Target, a HEAT repeat domain-containing protein from Acidianus: MESRIKEYLQSEDKELKHEAWNYVEAHYKELGKDFIIEMLKFPDTGTRYRAWNFVKKLVEEKFLTVEECKALSPYFLEMLKDNNVVVRALSWYVTLIPLIDIGIIDKEKVVKEYSRYLCEIKEQEYKDVLEEVREELGIKC

Starting binder, an antibody Fv: VH: EVKLEESGGGLVQPGGSMKLSCVASGFHLYDQAINWVRQSPEKGLEWVAEIYADLDEDVTYYAESVKGRFTISSDKSKRSVYLQMNNLRAEDTGIYFCSLSNPFFDYWGQGTLVTVSS VL: QAVVTQESALTTSPGETVTLTCRSSTGAVNDIYYANWVQEKPDHLFTGLIGGTSNRLPGVPARFSGSLIGDKAALTITGAQTDDEAIYFCALRYFGYTVFGGGTKLTVL

In silico complex, binder last:
């Protein structure tokens, strides 16, 4: 089961990938902590992005600790500068603020070291949501 | 606070069309699954459609009973999900709810009534 | 498409343990990804209880639990309360679709 799920989580088939991720969210306790930590480091950036969105819930339920997630934070931070603009924009808008709020990501480090990657996003479809991020973080481009 | 509010229901003739809306407040739609579920006395609860925001494009699913007639869509900037219903039939009559499935039907709206009758 | 079957009605008393079940027409629940449980109270008030077969949703009282029993999904209420009188729906997630059961009317008397 676990190795088949990992194959699906790398699939180009979006329905298969989505169903596989639903399975992970439904069965994370049975899959175990090591499996979820592997998802936080997963080579496929779509799956890794989904795993980092799941972190807040996992910390609230005490399945993972803040310290465990902080040790893995480089795998998230890489997505703030991802070449795929969709991954980059959504990592800034959806994922980052919750991780700052629960103490996994240092706001000052992100503002100081990563602001360029937010400011370089030109796509109009993200204009309003990224303005919210800039205002929340105090980033001037 | 997460809230969902449906609108757009009403009376329609068989063969007609109608568009339902679901407006979310307190959350964004990225990486959220929103479902339409309908309730009737004859069939109880019936799952109708789901939209899940993927990174590049949305993933959509439909019940066999509505496939080809109904289209689910979203406007993430308006935090809204829509259900376009075409070629309506009497058996489509019911109260239509939107529900956030992140991933477990966590939150439900109040419902909007659709009546398909001649 | 699969058919999902639940008891139509069950009666219990305050303080008792009651178990509701949910069966798939396609065989054992191991042919599905997971089960969800939803409570309906008067005037179409729906509340999620259990997701992913056994995961209690936020704010749901600890007396509600979900499990697999044999080839079925189950919702157990340990120490039922009069306020638990409601209709309980299970939803089974299959690959690419979801099917609701017919609902169980729980009477607490």
């Amino acid at each position: 089961m676990e190795s088949r799920i990992k194959e699906y989580l790398q699939s180009e088939d979006k329905e298969l990938k989505h169903e596989a991720w639903n399975y992970v969210e439904a069965h994370y306790k049975e899959l175990g902590k090591d499996f979820i930590i592997e998802m936080l480091k997963f080579p496929d950036t779509g799956t890794r992005y989904r795993a980092w969105n799941f972190v807040k819930k996992l910390v609230e339920e005490k399945f993972l600790t803040v310290e465990e997630c902080k040790a893995l934070s480089p795998y998230f931070l890489e997505m703030l500068k991802d070449n795929n603009v969709v991954v980059r924009a959504l990592s800034w808008y959806v994922t980052l603020i919750p991780l700052i709020d629960i103490g996994i990501i240092d706001k000052e480090k992100v503002v100081k070291e990563y602001s360029r990657y937010l400011c370089e996003i030109k796509e109009q479809e993200y204009k309003d949501v990224l303005e919210e991020v800039r205002e929340e973080l105090g980033i001037k481009c | 606070e997460v809230k969902l509010e449906e609108s757009g229901g009403g009376l329609v003739q068989p063969g007609g069309s109608m568009k339902l809306s679901c407006v979310a407040s307190g959350f964004h739609l990225y990486d959220q699954a929103i479902n339409w579920v309908r309730q009737s006395p004859e069939k109880g609860l019936e799952w109708v459609a789901e939209i899940y925001a993927d990174l590049d494009e949305d993933v959509t699913y439909y019940a066999e009973s509505v496939k080809g007639r109904f289209t689910i869509s979203s406007d993430k900037s308006k935090r809204s999900v829509y259900l376009q219903m075409n070629n309506l039939r009497a058996e489509d009559t019911g109260i239509y709810f939107c529900s956030l499935s992140n991933p477990f039907f966590d939150y439900w709206g109040q419902g909007t009534l659709v009546t398909v009758s001649s | 498409q699969a058919v999902v079957t639940q008891e139509s009605a069950l009666t219990t008393s305050p303080g008792e343990t009651v178990t509701l079940t949910c069966r798939s027409s396609t065989g054992a629940v191991n042919d599905i990804y997971y089960a969800n449980w939803v409570q309906e109270k008067p005037d179409h008030l729906f509340t999620g209880l259990i997701g992913g077969t056994s995961n209690r949703l936020p704010g749901v009282p600890a007396r509600f639990s979900g499990s697999l029993i044999g080839d079925k999904a189950a919702l157990t209420i340990t120490g039922a309360q009069t306020d638990d009188e409601a209709i309980y729906f299970c939803a089974l997630r299959y690959f690419g679709y979801t099917v609701f059961g017919g609902g169980t009317k729980l009477t607490v008397l």

The site is almost entirely helical. It includes a charged stretch from Lys14 to Lys29, a polar patch around Arg50, and a more hydrophobic surface around Leu90, Tyr93 and Val94.

Binder residues are marked heavy or light, and unmarked residues belong to the target. Numbering is sequential along each chain. All structures and binding effects here are computed, and none is measured. Each step is compared with the baseline, the best design so far.

## Step 1: Three hydrogen-bonding positions

Q: Heavy Tyr52 lies against His18 and hydrogen-bonds to Arg50, light Asn55 bonds to Ala26 and Lys29, and the light Gly96 backbone bonds to Glu19. What does heavy Tyr52→Val + light Asn55→Gly + light Gly96→Thr do?

A: It is predicted to diminish binding greatly. No reliable bound structure emerges, so contacts cannot show why.

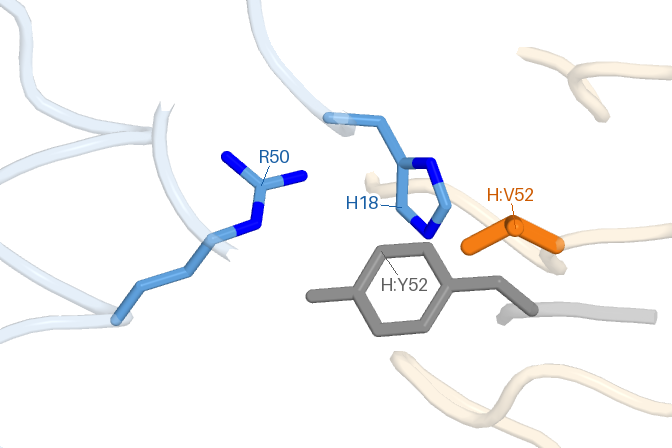
Heavy Tyr52→Val beside His18 and Arg50, with the old side chain gray, the new one orange and target residues blue. Only one of the repeated predictions is pictured each time, with dashes for its possible hydrogen bonds; a bond that most other predictions lack is treated as absent in the text.

## Step 2: Exchanging tyrosines

Q: Heavy Leu55 touches Gly46 and Tyr49, light Tyr34 covers Asn22 and Ala26, and light Tyr94 grazes Glu19. How does heavy Leu55→Tyr + light Tyr34→Asp + light Tyr94→Ile fare?

A: The result is a predicted loss. Heavy Tyr55 adds a hydrogen bond to Lys17, but light Asp34 only brushes Ala26 and His27. Losing that ring's packing may outweigh the new bond.

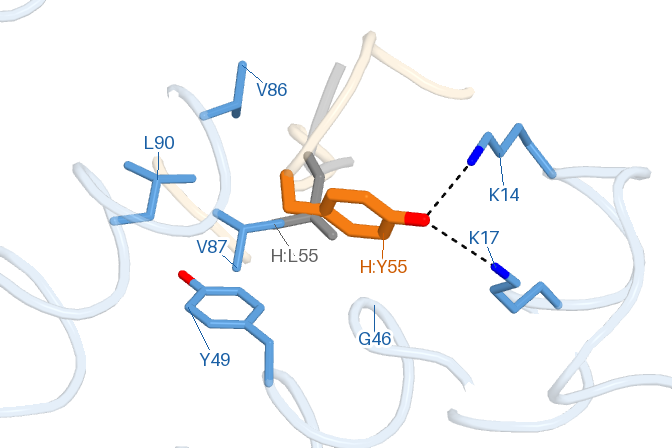
Heavy Leu55→Tyr with Lys17, Gly46, Tyr49 and Val87.

## Step 3: Heavy CDR3

Q: Heavy Asn102 just reaches Glu25. Does heavy Asn102→Thr matter?

A: It is predicted to be tolerated, and the baseline stays. Threonine makes no lasting contact, suggesting that the original touch contributes little.

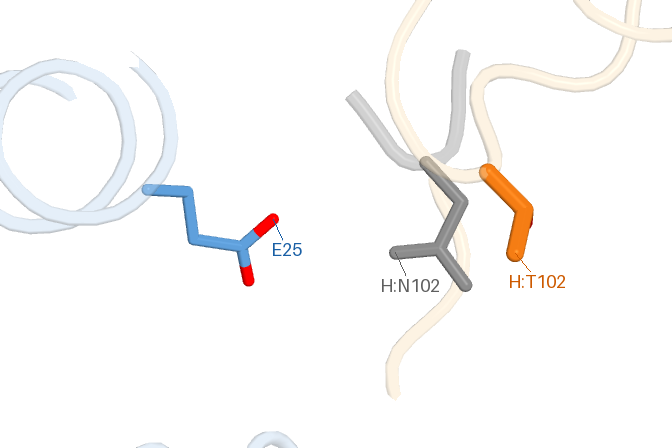
Heavy Asn102→Thr near Glu25.

## Step 4: A ring and a glycine

Q: Heavy Tyr30 spans Leu90, Tyr93 and Val94, while the light Gly96 backbone bonds to Glu19. What follows from heavy Tyr30→Ile + light Gly96→Asn?

A: A large predicted loss follows. Isoleucine keeps only Leu90, and asparagine loses the backbone bond. Either could be responsible.

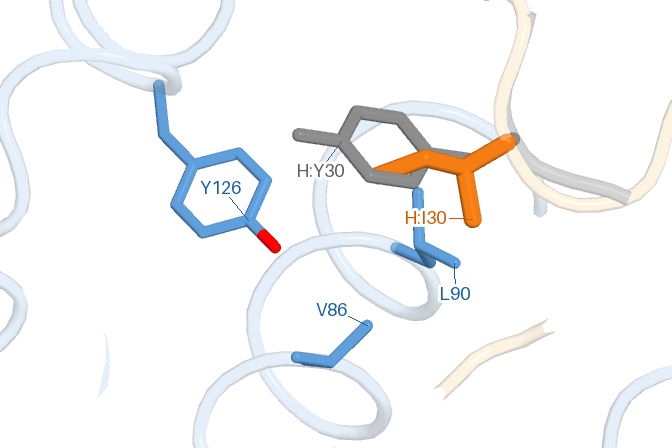
Heavy Tyr30→Ile near Val86, Leu90 and Tyr126, with the old binder overlaid on the new pose.

## Step 5: Position 55 in each chain

Q: Heavy Leu55 rests on Gly46 and Tyr49, and light Asn55 hydrogen-bonds to Lys29 and the Ala26 backbone. What about heavy Leu55→Ala + light Asn55→Asp?

A: Predicted binding is about unchanged, and neither substitution is kept. Alanine gives up packing while aspartate forms a salt bridge with Lys29, so the effects may cancel.

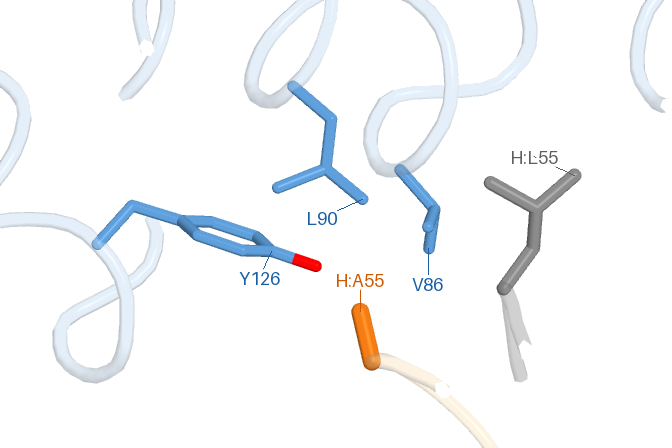
Heavy Leu55→Ala near Val86, Leu90 and Tyr126, with the old binder overlaid on the new pose.

## Step 6: Larger side chains in heavy CDR2

Q: Heavy Ala53 has no stable target contact, and heavy Val59 touches Lys14 and Glu15. What does heavy Ala53→Asn + heavy Val59→Ile bring?

A: The pair is predicted to boost binding and joins the baseline. Asparagine stays off the target, while isoleucine lies against Lys14 and His18. Its extra carbon plausibly fills that space better.

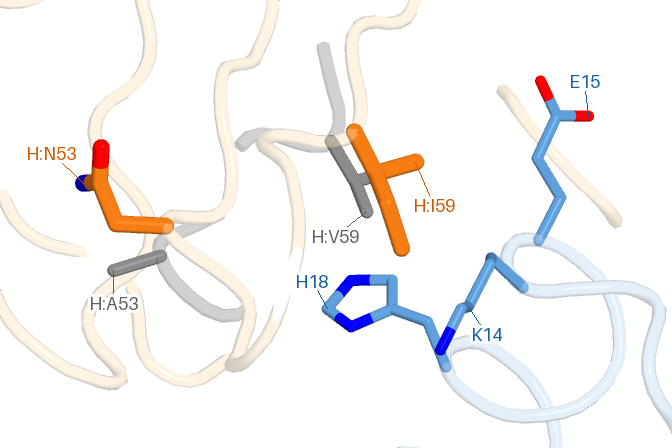
Heavy Val59→Ile and heavy Ala53→Asn with Lys14, Glu15 and His18.

## Step 7: Moving a negative charge

Q: Heavy Asp56 pairs with Lys14 and hydrogen-bonds to Asn84, and light Gly52 grazes Ala26. How does heavy Asp56→Val + light Gly52→Asp compare?

A: It is predicted to be very damaging. Light Asp52 gains a salt bridge with Lys57, but valine loses both polar contacts, and heavy Tyr52 loses its bond to Arg50. These losses, or crowding where glycine sat, may explain it.

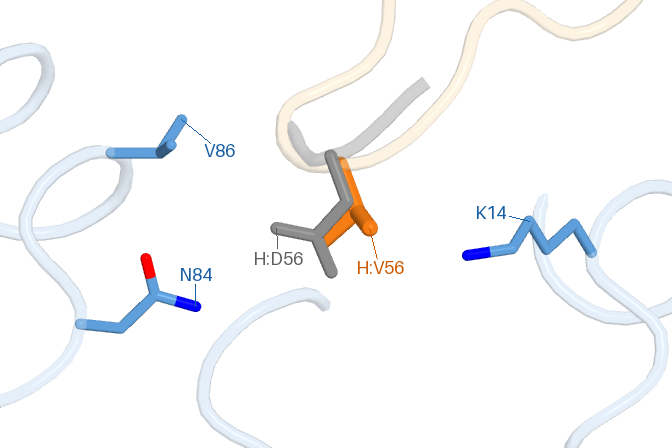
Heavy Asp56→Val with Lys14, Asn84 and Val86.

## Step 8: Acids in the heavy chain

Q: Heavy Asp31 touches Tyr49 and hydrogen-bonds to Asn53, while heavy Ile59 meets Lys14 and His18. What happens with heavy Asp31→Gly + heavy Ile59→Glu?

A: Binding is predicted to diminish sharply. Glycine loses contact with the target. Glutamate hydrogen-bonds to His18 but puts a negative charge beside Glu15, so both substitutions may carry a cost.

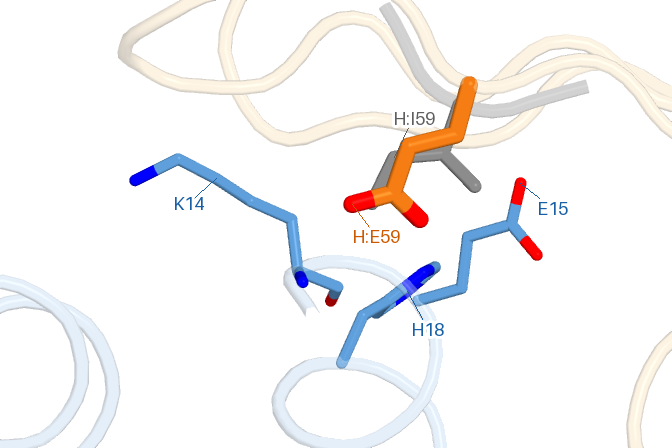
Heavy Ile59→Glu with Lys14, Glu15 and His18.

## Step 9: An alanine in heavy CDR1

Q: Heavy Ala33 makes no consistent target contact. Does heavy Ala33→Thr change anything?

A: It gives a predicted gain and is carried forward. Threonine only brushes His18, but heavy Tyr30, heavy Asp31 and heavy Tyr52 gain packing against Val94, Asn53 and Arg50, respectively. It may act indirectly, by settling the surrounding loops.

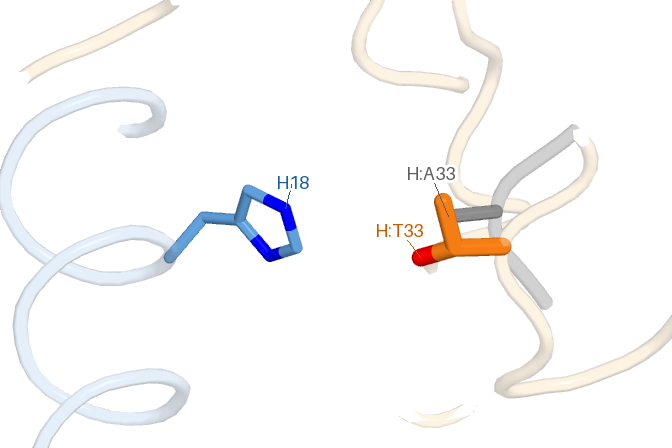
Heavy Ala33→Thr beside His18.

## Step 10: One carbon at heavy 59

Q: Heavy Ile59 sits against Lys14 and His18. What does the reversal heavy Ile59→Val do alone?

A: The predicted loss is large. Valine touches Lys14 and Glu15 but no longer His18. This isolates the value of isoleucine and suggests that it drives the gain in step 6.

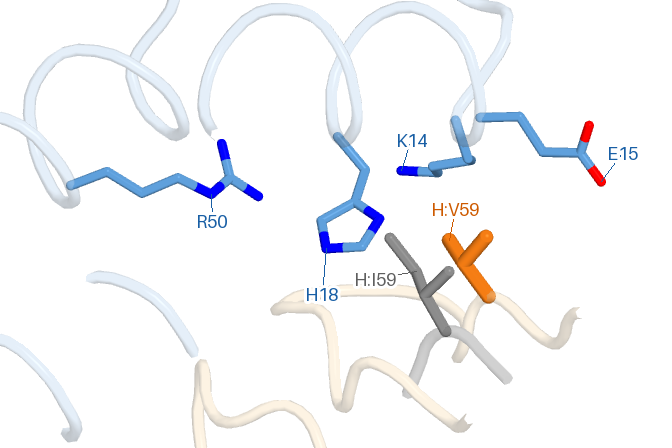
Heavy Ile59→Val with Lys14, Glu15, His18 and Arg50.

## Step 11: Light CDR1

Q: Light Asp31 touches Tyr23 and bonds to it through the backbone, light Ile32 grazes Tyr23, and light Tyr34 rests on Ala26. How does light Asp31→Leu + light Ile32→Asp + light Tyr34→His fare?

A: The trio is predicted to be advantageous and enters the baseline. Leucine leaves the target, aspartate skims Met1 and Tyr23, and histidine keeps Ala26. Light Asn55 gains a hydrogen bond to Lys29, but the contacts do not clearly explain the result.

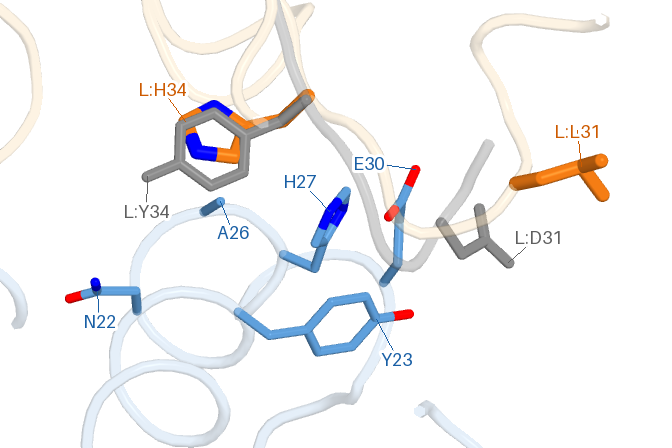
Light Tyr34→His and light Asp31→Leu with Asn22, Tyr23, Ala26 and His27.

## Step 12: Aromatic to aliphatic

Q: Heavy Tyr52 lies against His18 and Arg50, hydrogen-bonding to the latter. What is the effect of heavy Tyr52→Leu?

A: It is predicted to be highly damaging. Leucine keeps His18 but loses Arg50, probably because it lacks tyrosine's reach and hydroxyl group.

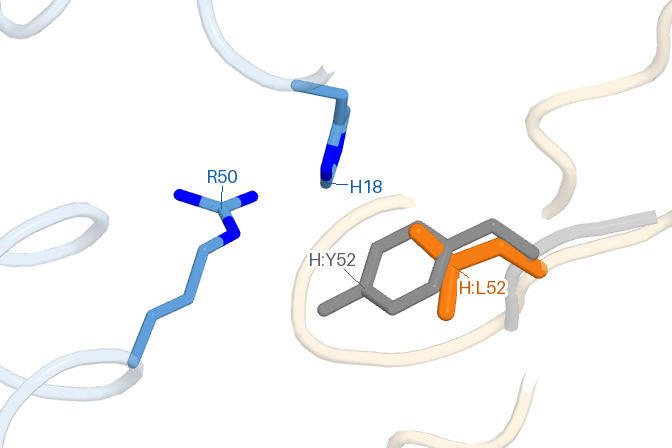
Heavy Tyr52→Leu with His18 and Arg50.

## Step 13: Proline and histidine

Q: Heavy Ile59 contacts Lys14 and His18, and light Tyr94 brushes Glu19. What comes of heavy Ile59→Pro + light Tyr94→His?

A: A large predicted loss results. Proline trades Lys14 for Glu15, heavy Glu57 loses its salt bridge with Lys14, and light His94 has no stable contact. Proline may distort the heavy CDR2 backbone.

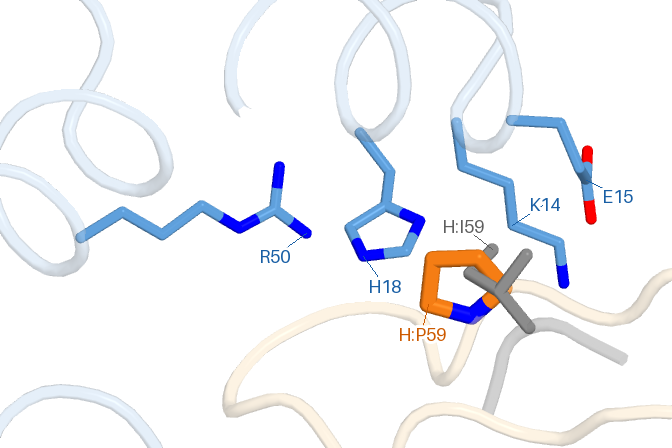
Heavy Ile59→Pro with Lys14, Glu15, His18 and Arg50.

## Step 14: Charges in the light chain

Q: Light Gly52 grazes Ala26, and light Arg93 forms a salt bridge with Glu19. What does light Gly52→Asp + light Arg93→Lys do?

A: It is predicted to diminish binding severely. The modelled complex is too uncertain to read contacts from, so neither substitution can be singled out.

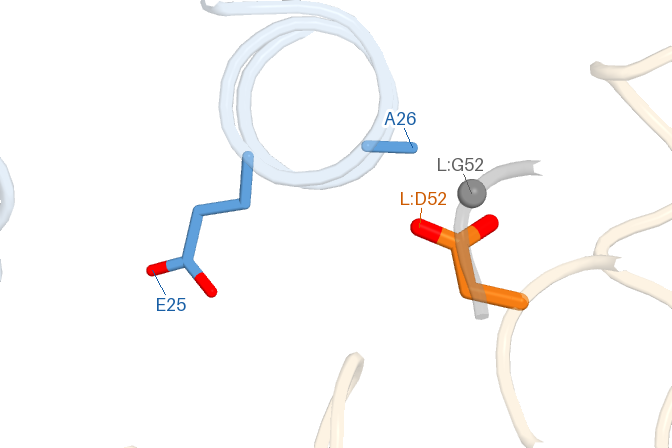
Light Gly52→Asp near Glu25 and Ala26.

## Step 15: Revisiting two starting residues

Q: Heavy Ile59 meets Lys14 and His18, light Asn30 has no lasting contact, and light His34 touches Ala26. How does heavy Ile59→Val + light Asn30→Thr + light His34→Tyr compare?

A: It brings a large predicted loss. Tyrosine adds contact with Asn22, threonine stays clear of the target, and valine loses His18. Given step 10, valine is the likeliest cause.

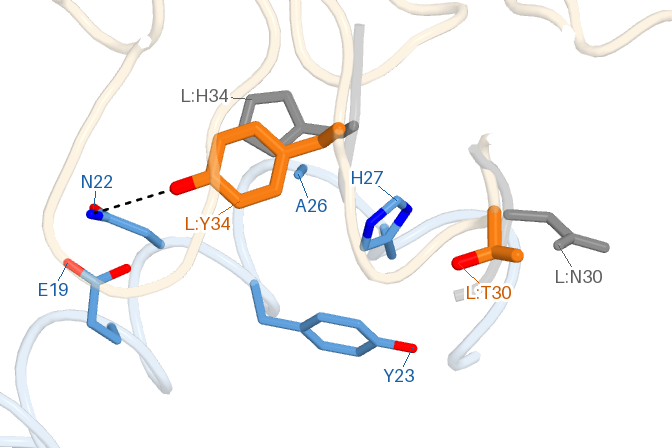
Light His34→Tyr and light Asn30→Thr with Asn22, Tyr23, Ala26 and His27.

## Step 16: Two glycines

Q: Light Gly52 skims Ala26, and the light Gly96 backbone bonds to Glu19. What about light Gly52→Pro + light Gly96→Glu?

A: The pair is predicted to be very damaging. No dependable binding geometry emerges, so backbone strain from proline or repulsion from Glu19 remains conjecture.

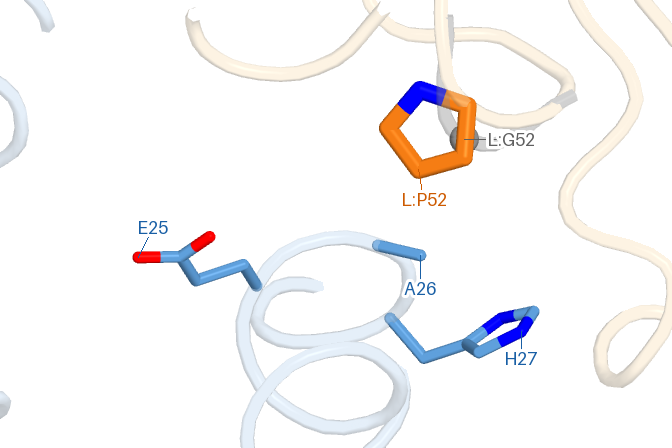
Light Gly52→Pro near Glu25, Ala26 and His27, with the variant overlaid on the baseline pose.

## The resulting design

The best design carries the substitutions from steps 6, 9 and 11, and is predicted to bind far better than the start.

Its sequence: VH: EVKLEESGGGLVQPGGSMKLSCVASGFHLYDQTINWVRQSPEKGLEWVAEIYNDLDEDITYYAESVKGRFTISSDKSKRSVYLQMNNLRAEDTGIYFCSLSNPFFDYWGQGTLVTVSS VL: QAVVTQESALTTSPGETVTLTCRSSTGAVNLDYHANWVQEKPDHLFTGLIGGTSNRLPGVPARFSGSLIGDKAALTITGAQTDDEAIYFCALRYFGYTVFGGGTKLTVL

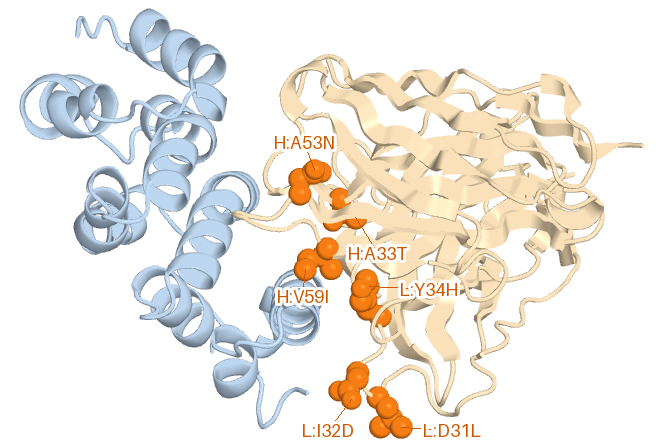
The whole complex, with the target pale blue, the binder pale orange and side chains that differ from the start as orange spheres.

## What this target wants

The clearest predicted preferences lie around Lys14, His18 and Arg50. Single substitutions favor isoleucine over valine at heavy 59, reaching both Lys14 and His18, and tyrosine over leucine at heavy 52, offering Arg50 a ring and a hydrogen bond. They also favor threonine over alanine at heavy 33, apparently as indirect support.

With less certainty, since these positions change only in groups, the predictions favor an aromatic residue at heavy 30 over the hydrophobic patch and a ring at light 34 against Ala26. They also favor complementary charges: heavy Asp31 near Arg50, heavy Asp56 at Lys14 and light Arg93 at Glu19. Heavy 102 and position 55 of both chains appear to allow some variation.

The predictions argue against shortening heavy 59 or placing glutamate or proline there. They also favor keeping light Gly52 and light Gly96, since every variant replacing either shows a large predicted loss, though always alongside other substitutions.